Interviewer: The target is a DUF427 domain-containing protein.

Target sequence: MTNTAVLDAPGIATNGLVHLERHEGRVEVWSGAERIASSTRVIELHEVDVPVRLYFPREDVALARLRPIDGTTFCPFKGVASDYWALGSSADDAPVAWSYPEPISAFAPIGGHIAFYDALDIRPVAERA

Starting minibinder sequence: STKRSILEIIMMANAALEIINKYKDKNIINGAVATTRNHSKALLKKVKGKNPKSYELYKKFIDILEKFEKTKDKTDLEKYYEELKQ

This is the structural model for those sequences.
């Protein structure tokens, strides 16, 4: 069983439908041979009925390898996702990453963090034998 | 379950109220409330015929959101949020 710390958030994130946890260890994100992110400060967002999403501190992401693109979506729980990135230079490239710059206060710990779609290779680095 | 539905509405109401209170841009507020309403309609469909209490909870929430979209008065939304948190 993974020993993970639950992050406190005001009023809602501990209600059994959603919670935030600190990921123990390093997680890397790769596009082929290019490392896009590497962090030991990853936040796991757990929501009922959806896959766990990993949020990386912005400073741990190689943003120079990503192209900002226009986009805004609304999450009924987390708020406004207004930062999006794609890989290549083609206008047809789908986003590979998103961020909530100013999330709803219950999700404040993911502020300034970046999450990635499964199109990138997200690799937890095992810390034990 | 009815408890899960109450919690989901509490979370959605909290997020909607924070956006209403935080932003001046009507497009952001309108987009967020409409998204919340559409998500709630999907949840309503999932419980229809299966959980009458959850159905009524979502129906009331949707009605409150639709009223807000017309009037921009958040009072009923605030009252419902506080009622459910008790």
């Amino acid at each position: 069983m993974t020993n993970t710390a639950v992050l406190d958030a005001p009023g809602i994130a501990t209600n059994g439908l959603v919670h935030l946890e600190r990921h123990e260890g390093r997680v890397e994100v790769w596009s082929g041979a290019e490392r896009i992110a590497s962090s030991t400060r990853v936040i796991e967002l757990h929501e009922v009925d959806v896959p766990v999403r990993l949020y990386f501190p912005r400073e741990d992401v190689a943003l120079a390898r990503l192209r900002p693109i226009d986009g805004t979506t609304f999450c009924p729980f987390k708020g406004v996702a207004s930062d999006y990135w794609a890989l290549g230079s083609s206008a047809d490239d789908a986003p590979v990453a998103w961020s909530y710059p100013e999330p709803i206060s219950a999700f404040a710990p993911i502020g300034g963090h970046i999450a990635f779609y499964d199109a990138l290779d997200i690799r937890p680095v095992a810390e034990r034998a | 379950s009815t408890k899960r539905s109450i919690l989901e509405i509490i979370m959605m109401a909290n997020a909607a109220l924070e956006i209403i209170n935080k932003y001046k841009d009507k497009n952001i507020i309108n987009g967020a409330v409409a998204t919340t309403r559409n998500h709630s309609k999907a949840l309503l469909k999932k419980v229809k015929g299966k959980n009458p209490k959850s159905y009524e909870l979502y129906k009331k929430f949707i009605d409150i959101l639709e009223k807000f979209e017309k009037t921009k008065d958040k009072t009923d939304l605030e009252k419902y949020y506080e009622e459910l948190k008790q």

Designer: All structures here are predicted, and the binding outcomes are computed from them rather than measured.

Interviewer: What happens with E18→M and Y23→K in the binder?

Designer: E18, in helix 1, lies against target I104 and S105, hydrogen bonding to the serine's side chain and backbone. Binder Y23, in a loop, touches target V80. The pair is predicted to destabilize the complex severely, and no reliable pose emerges. Methionine cannot replace those hydrogen bonds, though either substitution could be responsible.

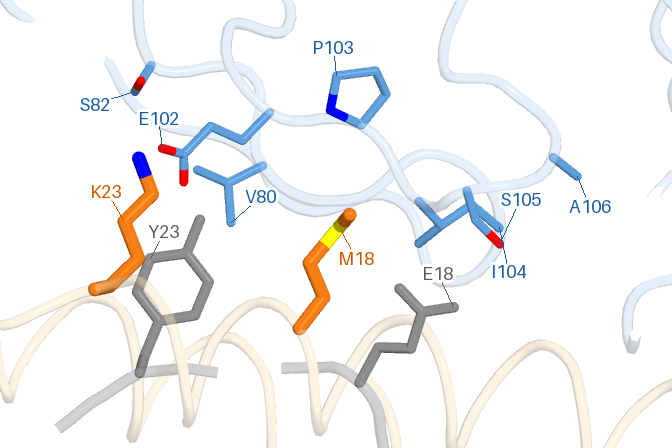
E18→M and Y23→K near target V80, I104 and S105, with old side chains gray, new ones orange and target residues blue. Here and below, any dashes link polar atoms that lie close in one sampled model; the text goes by what most predictions agree on, which may be fewer bonds.

Interviewer: And A15→Q?

Designer: A15, in helix 1, sits against target F77 and I104. Predicted affinity is far lower, with no dependable placement of the binder. Glutamine is probably too large and polar for that hydrophobic spot.

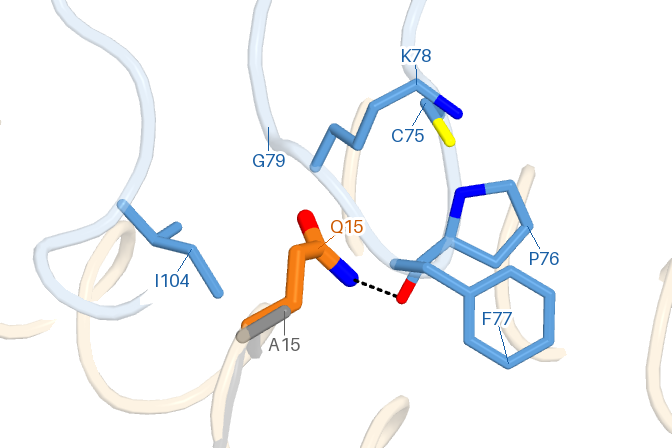
A15→Q beside target P76, F77 and I104.

Interviewer: What about M12→L with A32→G?

Designer: M12 contacts target P76 and F77, while binder A32, in helix 2, meets target F74. This design is predicted to impair binding. Leucine keeps the same partners, but glycine only grazes the ring. Despite some gains elsewhere, contacts such as the salt bridge from binder R4 to target D49 disappear. Glycine may loosen the helix, but its effect isn't isolated.

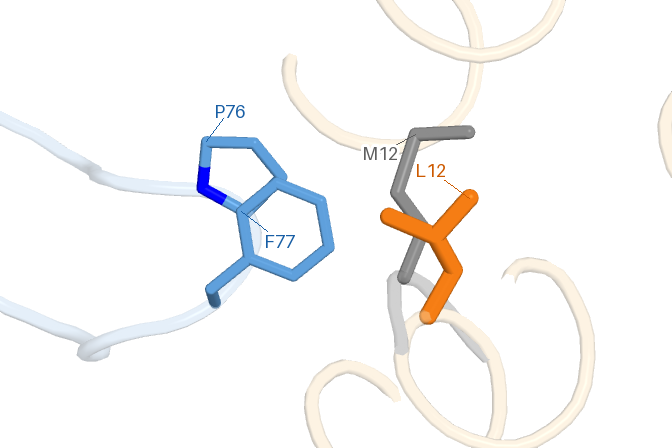
M12→L with target P76 and F77.

Interviewer: How do M11→S and M12→Y fare together?

Designer: M11 touches target L17, V18 and F77, and binder M12 covers target P76 and F77. Predicted affinity falls. Tyrosine retains its position's partners. Serine hydrogen bonds to target N15 and still meets F77, but leaves L17 and V18, and other helix 1 contacts go too. Lost hydrophobic coverage may matter, as may tyrosine's bulk.

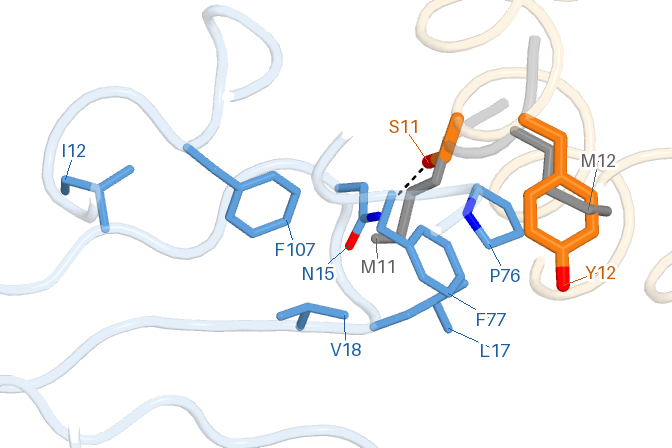
M11→S and M12→Y among target N15, L17, V18, P76 and F77.

Interviewer: What does I29→V do?

Designer: I29, in helix 2, has no lasting contact with the target. Predicted binding is essentially unchanged. Valine makes none either, which probably explains why. The starting sequence remains the best design so far.

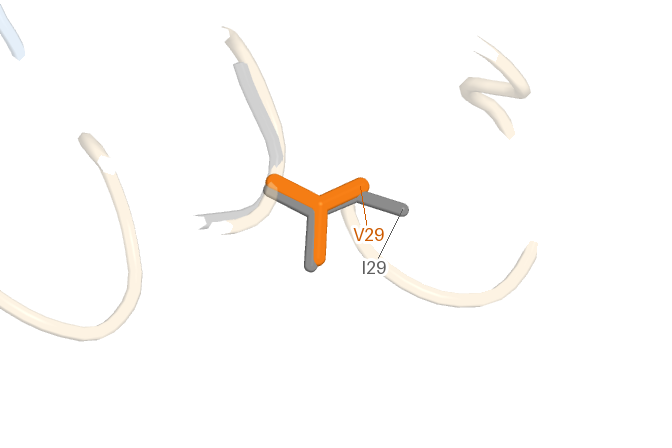
I29→V, with no target residue near enough to show.

Interviewer: And H39→Y?

Designer: H39, in helix 2, rests on target P76. The substitution is predicted to improve binding and is carried forward. Tyrosine touches target F77 as well as P76, so its larger ring likely covers more of this hydrophobic loop.

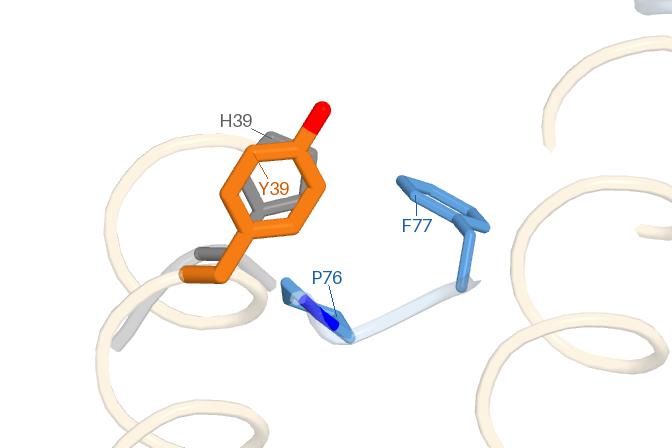
H39→Y beside target P76 and F77.

Interviewer: On that background, what about R4→H with E18→D?

Designer: R4 touches target L17 and V48 and forms a salt bridge with D49. Binder E18 engages target I104 and S105. Together the substitutions are predicted to be highly damaging. Histidine retains only target L17, aspartate only I104, and other helix 1 contacts fall away. Losing the salt bridge, the hydrogen bonds or both could account for it.

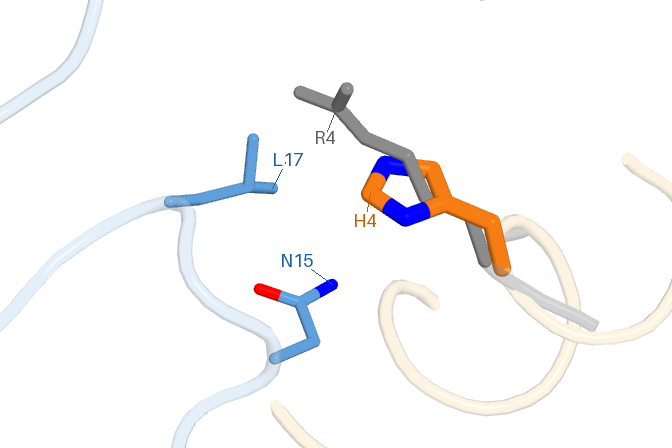
R4→H near target N15 and L17, with the old binder overlaid on the new pose.

Interviewer: How does T35→V fare?

Designer: T35, in helix 2, lies against target F74 and P76. Predicted affinity is lower. Valine has a similar shape and touches the same residues, so the contacts don't explain the drop.

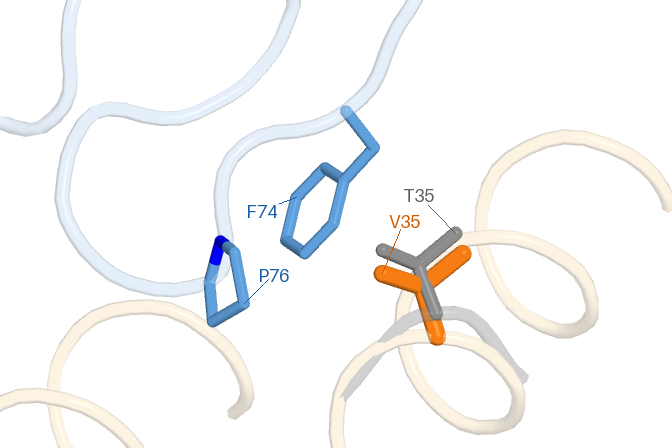
T35→V with target F74 and P76.

Interviewer: What about I19→V?

Designer: I19, in helix 1, leans on target I104. Shortening it is predicted to destabilize the complex greatly. Valine meets target F74 instead, suggesting that isoleucine's extra reach helps seat this helix against I104.

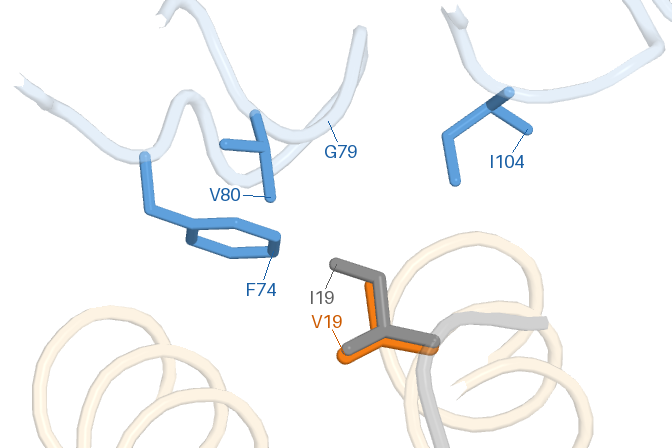
I19→V among target F74, V80 and I104.

Interviewer: And N14→Y?

Designer: N14, also in helix 1, only brushes target I104. Tyrosine here is predicted to impair binding. It gains contact with target P10 and I104, which leaves the decline unexplained: touching more of the target doesn't guarantee a better prediction.

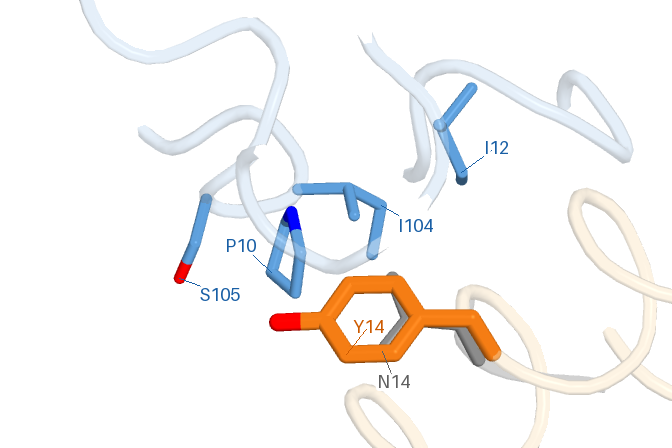
N14→Y near target P10, I12 and I104.

Interviewer: What happens with Y39→G?

Designer: Y39 spans target P76 and F77. Predicted affinity drops steeply. Glycine has no persistent target contact, and binder I19 shifts from target I104 to V80. Removing the ring probably uncovers the hydrophobic patch, and glycine may also weaken the helix.

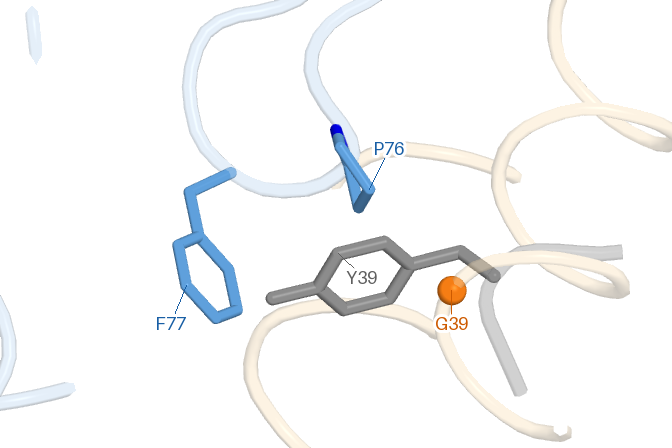
Y39→G beside target P76 and F77.

Interviewer: What does E18→D do alone?

Designer: E18 touches target I104 and hydrogen bonds to S105. By itself, this substitution is predicted to impair binding severely, leaving no trustworthy pose. Aspartate keeps the charge but is a carbon shorter, so reach appears essential. That could suffice to explain its earlier result with R4→H.

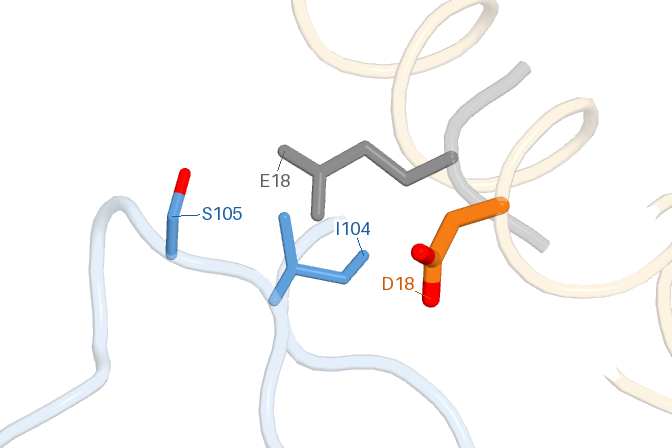
E18→D with target I104 and S105.

Interviewer: And K22→E?

Designer: K22, at the end of helix 1, forms a salt bridge with target E102. Reversing the charge is predicted to be damaging. The new glutamate makes no sustained target contact, plausibly because the like charges repel.

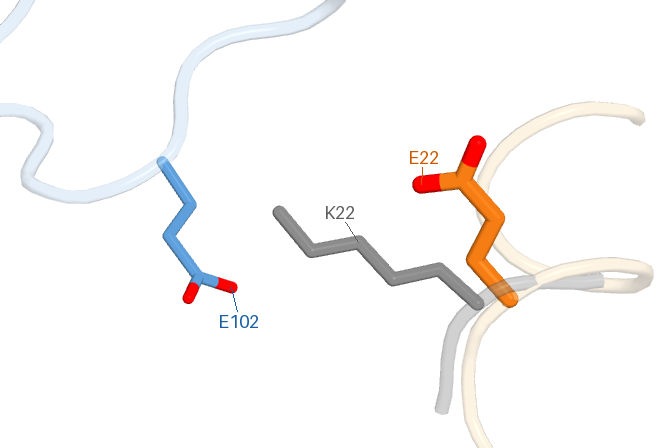
K22→E near target E102.

Interviewer: How about I10→V together with E18→D?

Designer: I10 has no regular target partner, whereas binder E18 holds target I104 and S105. Predicted affinity is much lower than for the best design so far. Valine stays out of contact, and aspartate touches target I104 without bonding to S105. Binder I19 and K22 also lose their partners. Given its effect alone, E18→D is the likely cause.

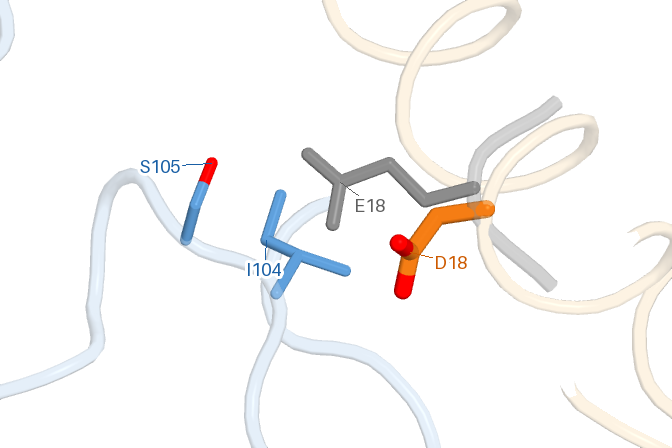
E18→D beside target I104 and S105.

Interviewer: What about Y39→N?

Designer: This replaces the ring lying across target P76 and F77, and is predicted to destabilize the complex. Asparagine keeps P76 but misses F77. The penalty is milder than with glycine, consistent with this position rewarding coverage of the loop.

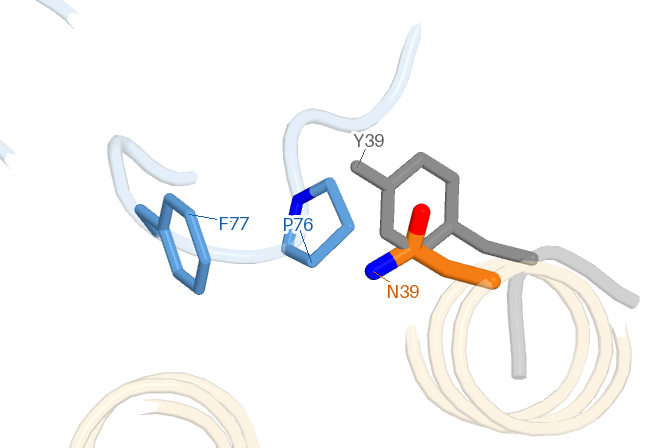
Y39→N with target P76 and F77.

Interviewer: And L7→Q with E8→L?

Designer: In helix 1, L7 contacts target N15 and L17, and binder E8 also meets target L17. The pair is predicted to be advantageous and joins Y39 in the best design so far. Glutamine only skims target T14, N15 and L17, while leucine settles against L17 and F77. Replacing a charge with a hydrophobic side chain there may be what helps, but neither substitution is seen alone.

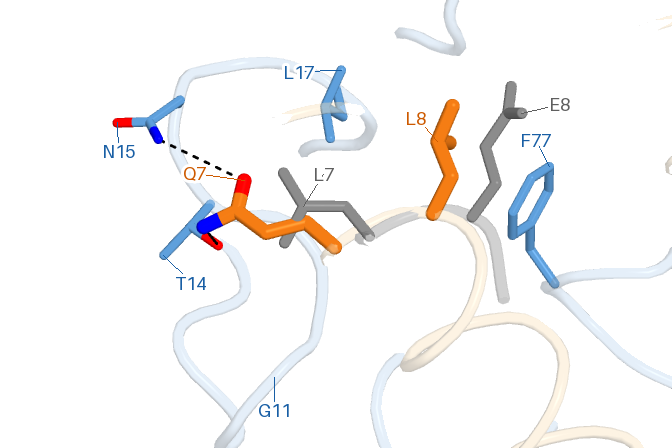
L7→Q and E8→L among target T14, N15, L17 and F77.

Interviewer: What does T35→V do on this background?

Designer: T35 still rests on target F74 and P76. This time valine is predicted to be tolerated, with no clear gain, so threonine stays. The partners are again unchanged. The effect may depend on the surrounding sequence, though the contacts don't show how.

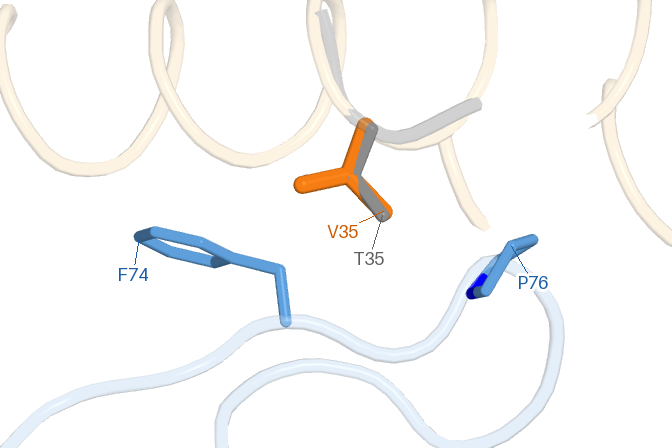
T35→V beside target F74 and P76.

Interviewer: How does A32→H fare?

Designer: A32 touches only target F74. Histidine is predicted to stabilize the complex and is kept. It contacts target F74, P76 and G79 and hydrogen bonds to the backbone of C75. Binder I28 now reaches target V80, and binder T36 meets target P76. The ring probably fills space along the loop while its polar nitrogen adds an anchor.

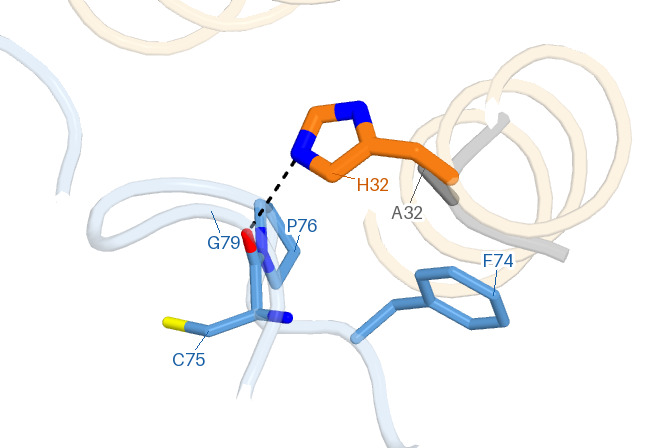
A32→H with target F74, C75, P76 and G79.

Interviewer: And Y39→F with K85→L?

Designer: Y39 covers target P76 and F77, while binder K85, in helix 4, has no consistent target contact. Predicted affinity is about level, so neither substitution is adopted. Phenylalanine keeps the same partners and leucine remains off the interface. Binder Q7 gains contact with target T14 and a hydrogen bond to the backbone of A13. The ring at binder position 39 seems to matter more than its hydroxyl.

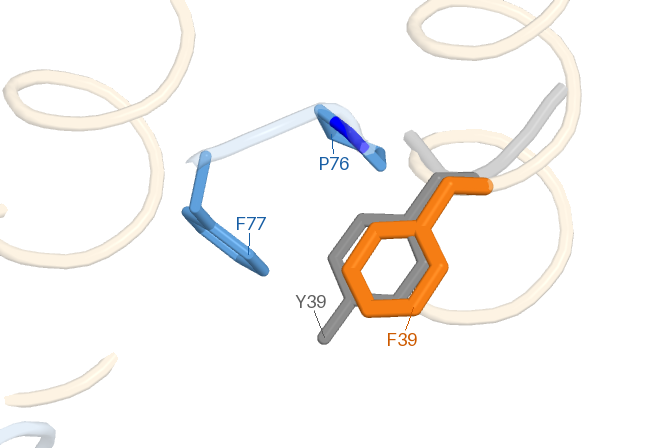
Y39→F beside target P76 and F77.

Interviewer: Which design is best overall?

Designer: The one carrying L7→Q, E8→L, A32→H and H39→Y. Its predicted binding is far better than the starting design's, and its interface is modelled with confidence.

Its sequence is: STKRSIQLIIMMANAALEIINKYKDKNIINGHVATTRNYSKALLKKVKGKNPKSYELYKKFIDILEKFEKTKDKTDLEKYYEELKQ

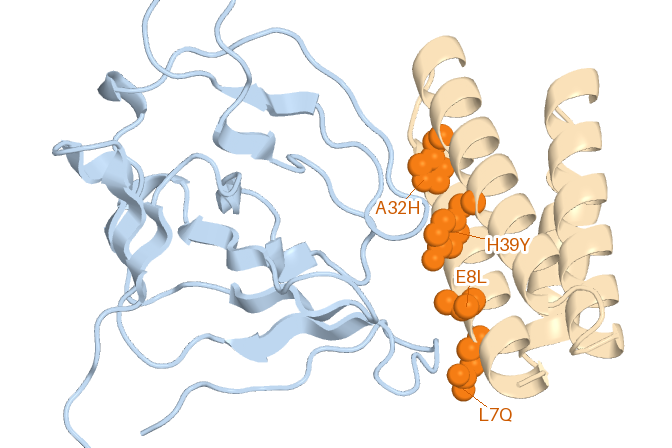
The whole final complex, with the target pale blue, the binder pale orange and side chains that differ from the start as orange spheres.

Interviewer: What does this target want from a binder?

Designer: The predictions favor hydrophobic coverage of the target loop bearing F74, P76 and F77, extending to L17, V18 and I104. In binder helix 2, that means an aromatic ring at 39, with tyrosine or apparently phenylalanine, and histidine at 32 to combine packing with a backbone hydrogen bond. In binder helix 1, the favored design presents nonpolar L8, M11 and M12, a small A15 and the full length of I19.

Among polar contacts, the predictions favor glutamate at binder position 18, long enough to hydrogen bond to target S105. They also prefer lysine to glutamate at binder position 22, although its salt bridge to target E102 is not among the final design's contacts.

They argue against shortening binder E18 or I19, putting glutamine at 15 or tyrosine at 14, and removing the ring at 39. Substitutions off the interface, at binder positions 29 and 85, offer no evident predicted gain.